The target is a WbuC family cupin fold metalloprotein from Rhodopseudomonas.

Target sequence: MTEMFRESGSIVELGADWLSRLKAEATASPLGRCRVCVHVDDAAMVQEMILALRQDVLFRPHRHPNKTESFHLIEGALDIVVFDAGGTPLRKVELAAIGGGKSFYYRLNESLYHAILPRTPLVVFHETTTGPFSKTDADFADWAPQQPNELREFLENAMTRAATR

Starting binder sequence: SEEELRRLFRRVKEVSPKLLKAIYAWERMNPGASDSDDTVDNGVAVVAESAASSAGGDEGAAEEVRRLAREHEPLLRRLIRVMLER

Predicted starting complex, target first:
Amino acid sequence: MTEMFRESGSIVELGADWLSRLKAEATASPLGRCRVCVHVDDAAMVQEMILALRQDVLFRPHRHPNKTESFHLIEGALDIVVFDAGGTPLRKVELAAIGGGKSFYYRLNESLYHAILPRTPLVVFHETTTGPFSKTDADFADWAPQQPNELREFLENAMTRAATR
Amino acid sequence: SEEELRRLFRRVKEVSPKLLKAIYAWERMNPGASDSDDTVDNGVAVVAESAASSAGGDEGAAEEVRRLAREHEPLLRRLIRVMLER
Repeated sequence: MTEMFRESGSIVELGADWLSRLKAEATASPLGRCRVCVHVDDAAMVQEMILALRQDVLFRPHRHPNKTESFHLIEGALDIVVFDAGGTPLRKVELAAIGGGKSFYYRLNESLYHAILPRTPLVVFHETTTGPFSKTDADFADWAPQQPNELREFLENAMTRAATR
Repeated sequence: SEEELRRLFRRVKEVSPKLLKAIYAWERMNPGASDSDDTVDNGVAVVAESAASSAGGDEGAAEEVRRLAREHEPLLRRLIRVMLER
């Protein structure tokens, strides 16, 4: 039940073996995800990971008051919805790996609530966030349903109402 | 520890597979959540109701799940905390 690996020597290179491993671990995991962190430790000013997600994974909308983040899609497709503070959908961003006919990169420069929905059986992406890491950095949205079926329906509805710009 | 986590999984599964499944679903939806008492309290409440809701429209089955969640609340709380501490 391995959710997180760390590969943080002086020089880090990840190839096809790591991609296959992350996908296999995410497939087998009861959490439906697996990541490899490539920054040295939680004190690093830049936090970076390669993350594989199964399509059935859901996350509560959340924001990080003092952090920015970005995604680069490596494999598959993923949609993002961004909300205002009260839970009104502002924007949908559709991502796919290069060659998939959509944007491959996303960055959030503001503290806005956001959520993701994988759109392929597996999705793999590089995530970068501002460090240092603390679990107290996440602010989960009180206005979003916490029951899984209700949350998925809420997110799908938000995706249809959000602007695509 | 890993051994403690395995023991807790087995005990919760024996109480109710629906409760165990709901705990995994809750953890999955809340990545990076802290292990604060408030977070664990919310998790226990959400898990109990989520598991009860998975009984379909069967109110008798849903109430039995809620009863088991109340009866075994310390066990659920312990498992959730151990999962968050990892």

All structures and outcomes here are computed rather than measured, with each effect drawn from a comparison of predicted interfaces.

## Candidate 1: R28D

With R28D, the binder is predicted to underperform the parent sequence, here the starting design. R28, in the binder's second helix, rests against target L31 and V57, forms a salt bridge with D56 and makes a backbone hydrogen bond to R33, though it lies near the like-charged R54. The variant has no reliable placement on the target. Aspartate probably offers too little length for this packing and may repel D56.

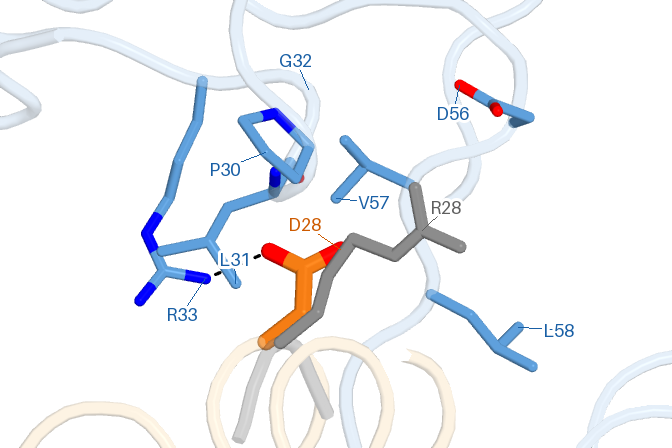
R28D near target L31, R33, D56 and V57, with the old side chain gray, the new one orange and the target's residues blue. Throughout, dashed lines are the polar contacts of just the one model drawn; the description keeps to bonds found in a majority of the models.

## Candidate 2: G32Y

In silico, G32Y looks like a wash. The binder's loop glycine only grazes target K135, whereas tyrosine lies against R35 and F133 and hydrogen-bonds to R35. The added contacts do not explain the lack of a gain, and the parent sequence keeps glycine.

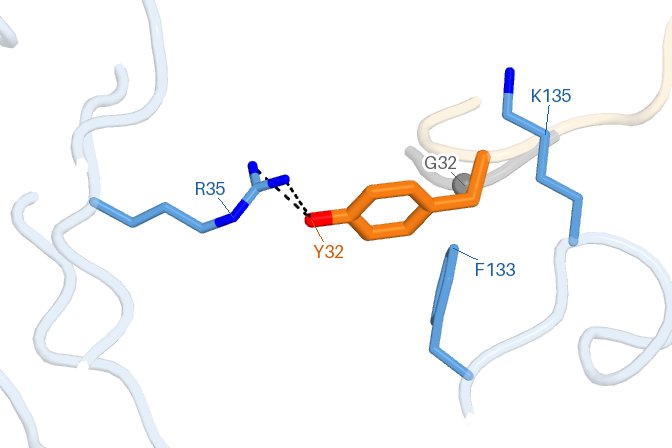
G32Y with target R35, F133 and K135.

## Candidate 3: A33L

A33L brings a possible loss of affinity in the model. The binder's A33, in the same loop, sets its methyl group against target F140. Leucine is also nonpolar, but leaves the binding mode uncertain, which suggests little room beside the ring.

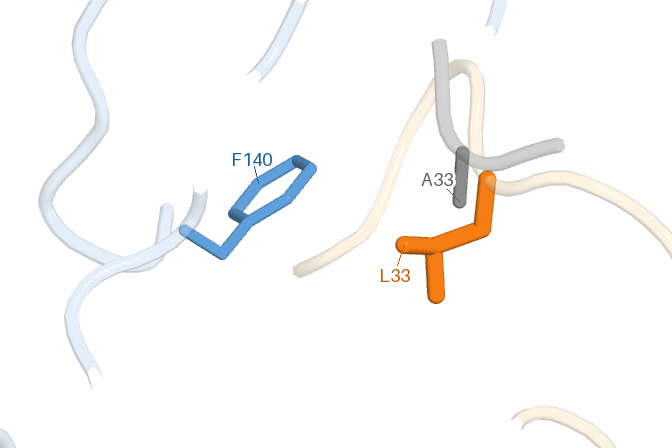
A33L beside target F140.

## Candidate 4: E49Y

According to the prediction, the E49Y variant binds worse than the parent sequence. E49, in the binder's third helix, merely brushes target Q147, yet tyrosine leaves no dependable complex. So marginal a contact does not account for the result.

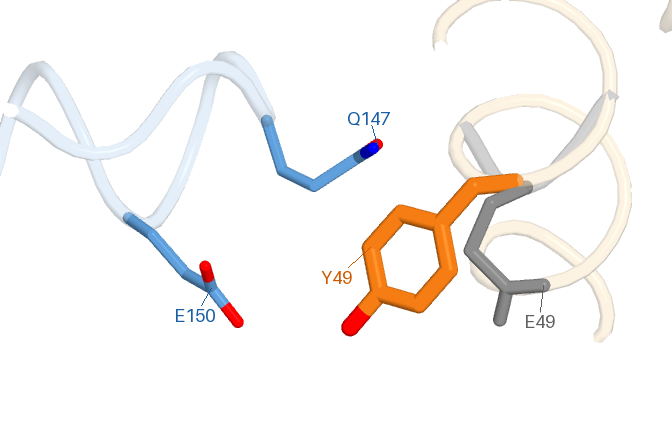
E49Y, laid onto the parent's pose, with target Q147 and E150.

## Candidate 5: E49M

The E49M binder is computed to bind more weakly than the parent sequence. Flexible methionine, like tyrosine, gives no trustworthy arrangement near target Q147. Both changes remove a charge, so glutamate's polarity may matter in a way its contacts do not reveal.

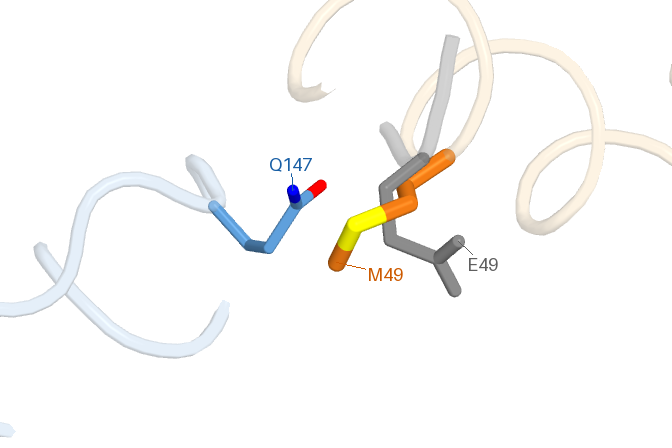
E49M near target Q147.

## Candidate 6: F9V

F9V is expected to leave the binder about as potent as the parent sequence. F9, in the binder's first helix, leans on target M1. Valine makes no lasting contact, and binder Y24 also loses touch with M1. Packing on this terminal residue appears dispensable, but with nothing gained, F9 stays.

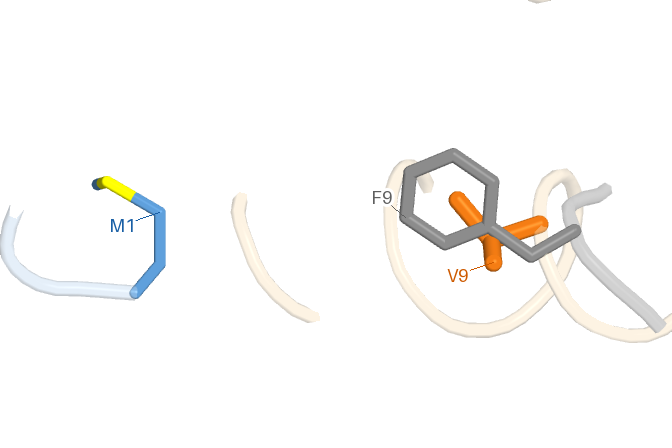
F9V near target M1.

## Candidate 7: M29V

With M29V included, the binder is predicted to fall behind the parent sequence. M29, in the binder's second helix, nestles among target L58, Q146, P148 and L151, while its backbone hydrogen-bonds to that of R60. The variant cannot be placed with confidence. Short, branched valine probably fills this largely nonpolar site less well than methionine.

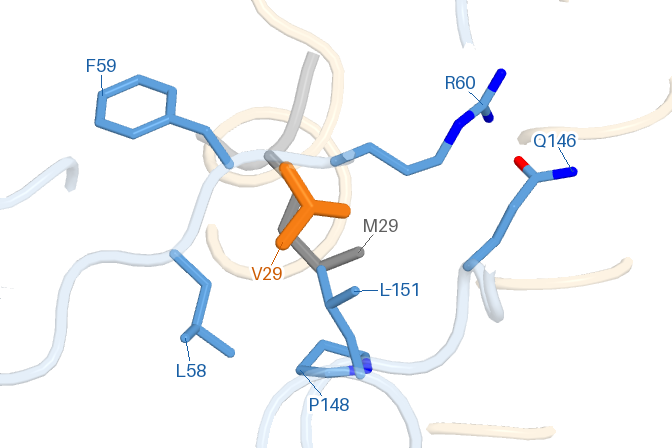
M29V among target L58, R60, Q146, P148 and L151.

## Candidate 8: V46M

As modelled, V46M looks like a downgrade. V46, in the binder's third helix, sits against target Q146, with a backbone hydrogen bond to Q147. Methionine yields no settled binding mode, perhaps because its longer chain fits poorly against the target loop.

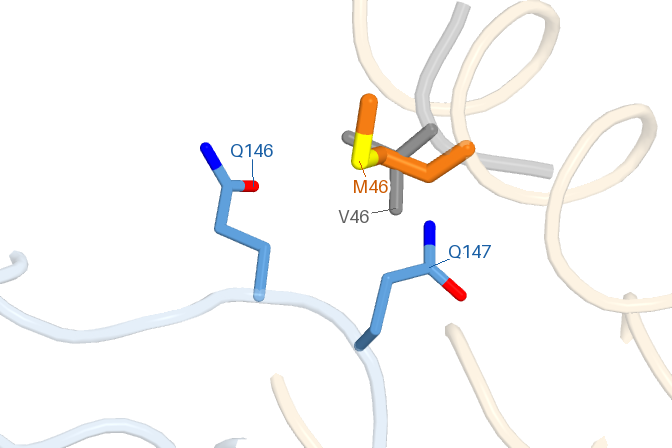
V46M with target Q146 and Q147.

## Candidate 9: R28Y

The prediction flags R28Y as a possible affinity loss. Tyrosine has the bulk to cover target L31 and V57, but cannot reproduce arginine's salt bridge with D56, and the complex is again ill defined. Together with R28D, this suggests that the binder benefits here from arginine's flexible reach, its charge or both.

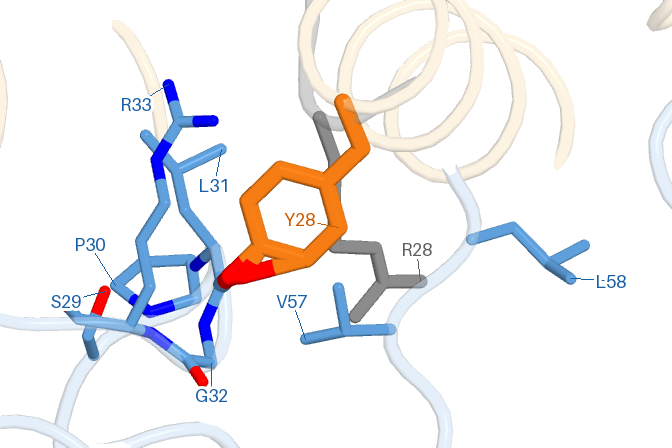
R28Y near target P30, L31, R33 and V57.

## Candidate 10: V46A

The V46A variant is predicted to bind worse than the parent sequence. Alanine removes much of the surface that binder V46 presents to target Q146, and no convincing pose emerges. Since longer and shorter side chains both fare worse, valine's size and shape seem to suit the space.

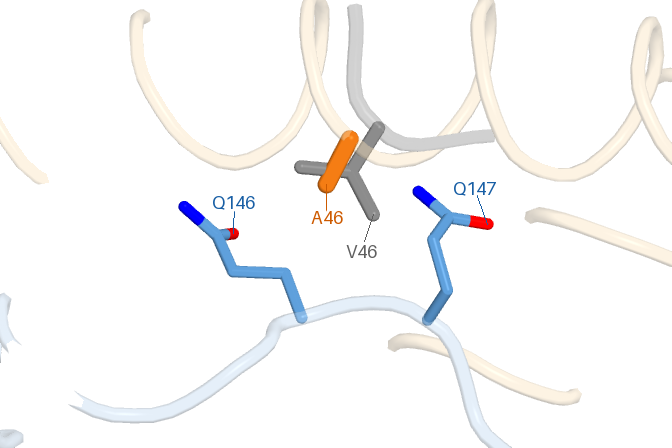
V46A with target Q146 and Q147.

## Candidate 11: L84D

The L84D binder is expected to bind more weakly than the parent sequence. L84, in the binder's fourth helix, meets target K135 through a backbone hydrogen bond. Aspartate could in principle pair with lysine, yet the variant's placement is uncertain. The contact does not explain this, although burying a charge or destabilizing the binder's helix might.

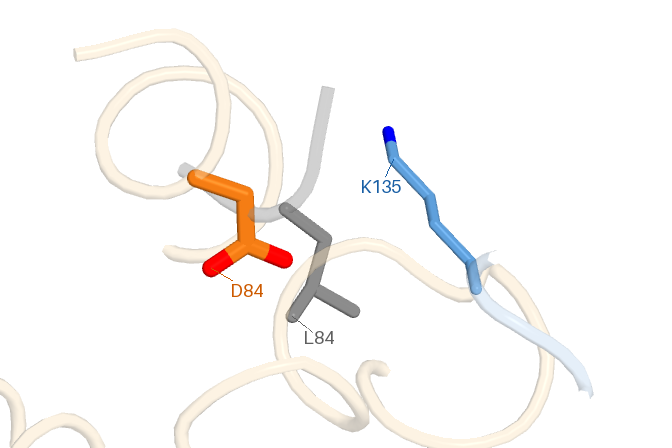
L84D near target K135.

## Candidate 12: P31Y

P31Y is predicted to make the binder far more potent than the parent sequence. The binder's loop proline touches only target F59. Tyrosine keeps that contact, spreads onto R33 and R35 in a target strand, and hydrogen-bonds to R35. An aromatic ring with a polar tip plausibly suits arginines, which offer both flat surfaces and hydrogen bond donors.

Neighbouring contacts shift too. Binder E27 gains a salt bridge with target R33, and binder R28 exchanges its bonds to R33 and D56 for a hydrogen bond to the backbone of target P30. Binder Y24 leaves target M1. This candidate becomes the parent sequence.

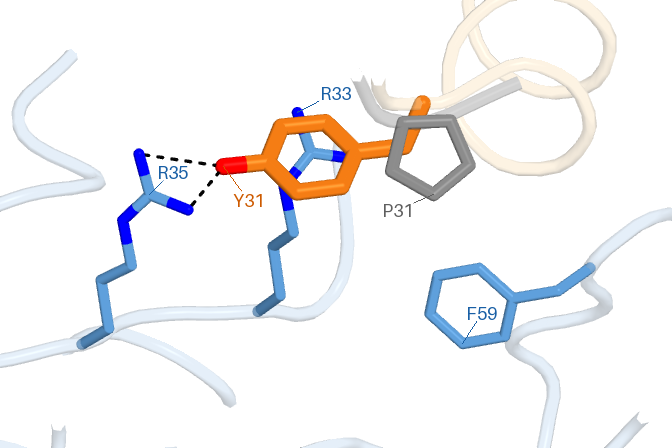
P31Y with target R33, R35 and F59.

## Candidate 13: S50I

With S50I, the binder is predicted to outbind the parent sequence by a wide margin. S50, in the binder's third helix, hydrogen-bonds to target Q147, whereas isoleucine rests on the neighbouring P148. Covering the nonpolar proline ring is probably worth more than polar bonds for which water can compete. Binder S34 also gains contact with target K135, while binder M29 stops packing against R60 and Q146. The parent sequence now carries both P31Y and S50I.

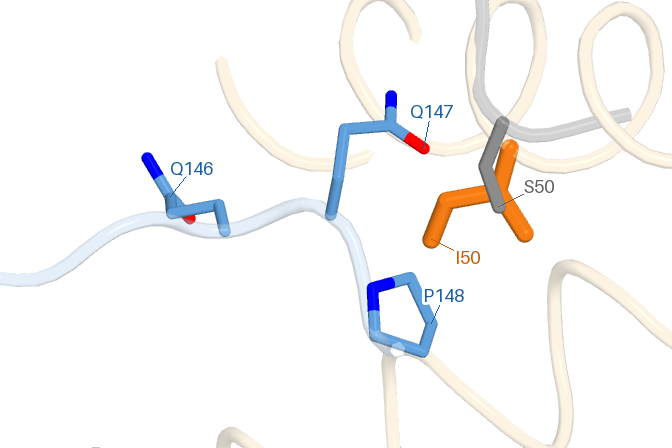
S50I beside target Q146, Q147 and P148.

## Candidate 14: N30M

In silico, N30M looks like a large downgrade. N30, at the end of the binder's second helix, hydrogen-bonds to target R60. Methionine instead lies against R60 and F140, and binder R28 regains its salt bridge with target D56. These additions apparently cannot replace a well-placed polar partner for the target's arginine.

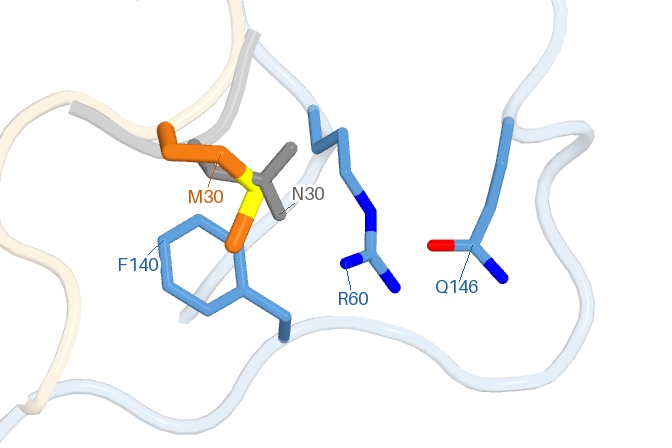
N30M with target R60, F140 and Q146.

## Candidate 15: Y31P

Y31P signals a large predicted loss of affinity. Restored proline keeps target F59 but gives up R33 and R35, and binder E27 loses its salt bridge with R33. Binder R28 recovers its contacts with target R33, D56 and V57, evidently without compensating. The reversal indicates that tyrosine remains important with I50 present.

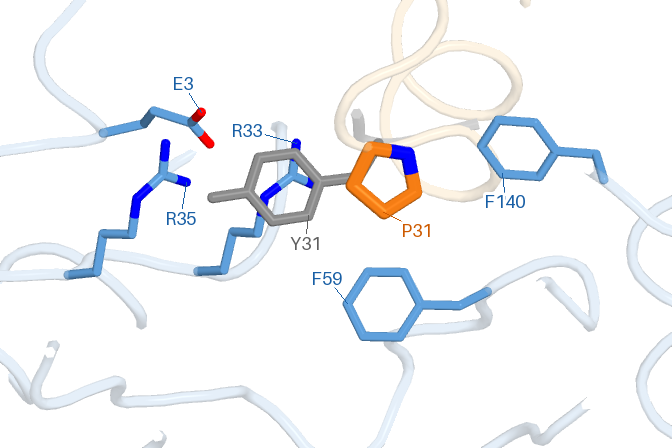
Y31P near target R33, R35 and F59.

## Candidate 16: M29V

According to the prediction, M29V on the current parent sequence binds far worse. This time the contacts can be compared. Valine retains target P148, L151 and the backbone bond to R60, and adds packing on R60 and Q146, while binder R28 again pairs with target D56. However, both the packing and the backbone hydrogen bond that methionine makes with target L58 disappear, suggesting that L58 is a key part of this site.

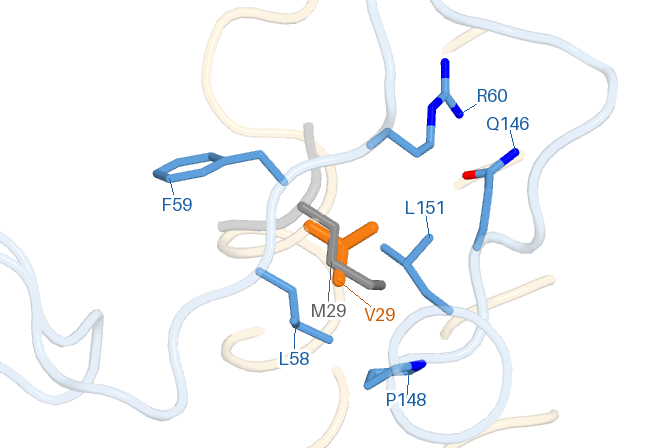
M29V with target L58, R60, Q146, P148 and L151.

## Candidate 17: Y24D

The Y24D binder is computed to bind much more weakly than the parent sequence. Y24, in the binder's second helix, covers P30 and L31 in a target loop. With aspartate, no reliable pose remains. A small charged group is probably a poor substitute for a broad ring on this nonpolar surface.

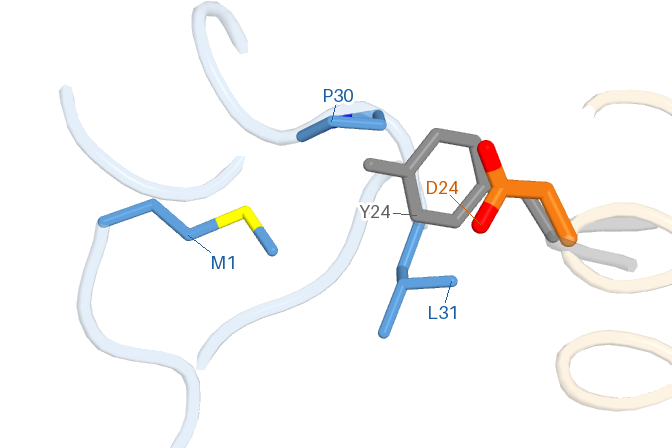
Y24D near target M1, P30 and L31.

## Candidate 18: Y31V

Y31V is expected to render the binder less potent than the parent sequence. Valine touches target R33 and F59 but loses the packing and hydrogen bond to R35, while binder R28 pairs with target D56 once more. The predicted loss is milder than with proline, which misses both arginines, so each arginine seems to contribute.

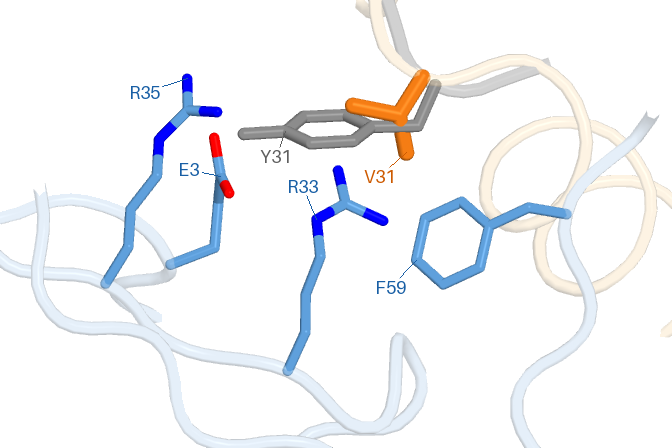
Y31V with target R33, R35 and F59.

## What the target wants from a binder

The best design carries P31Y and S50I. Its interface is confidently modelled, and it is predicted to bind far better than the starting design.

Final binder sequence: SEEELRRLFRRVKEVSPKLLKAIYAWERMNYGASDSDDTVDNGVAVVAEIAASSAGGDEGAAEEVRRLAREHEPLLRRLIRVMLER

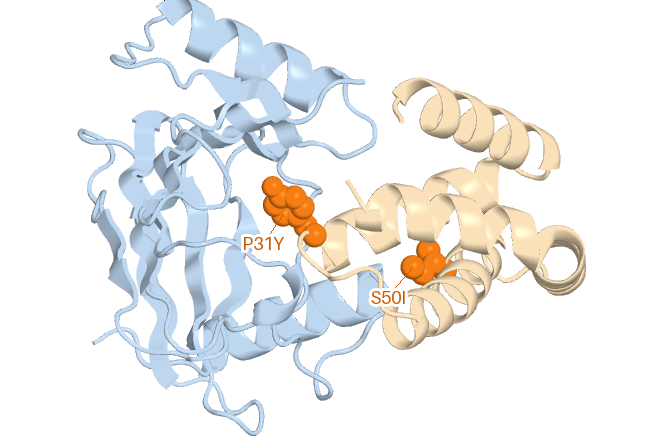
The final complex, with the target pale blue, the binder pale orange and the side chains that differ from the start shown as orange spheres.

The predictions favor an interface centred on the binder's second helix and the following loop, supported by the third helix. Position 31 is best served by an aromatic side chain with a polar tip that spans target R33, R35 and F59. Nonpolar target surfaces call for matching cover: binder Y24 over P30 and L31, the long M29 among L58, P148 and L151, and I50 on P148. Binder N30 supplies a polar partner for target R60, and binder E27 a countercharge for target R33.

The predictions also favor keeping alanine at binder position 33, against target F140, and valine at 46, against target Q146. Binder R28, E49 and L84 are best retained, though the reasons are less clear. They disfavor aspartate at 24, 28 or 84, shortening M29 or Y31, enlarging A33, resizing V46 and making N30 nonpolar. Extra contacts alone are a poor guide: tyrosine at binder position 32 brings no predicted gain, and the salt bridge from binder R28 to target D56 returns in several candidates predicted to bind more weakly.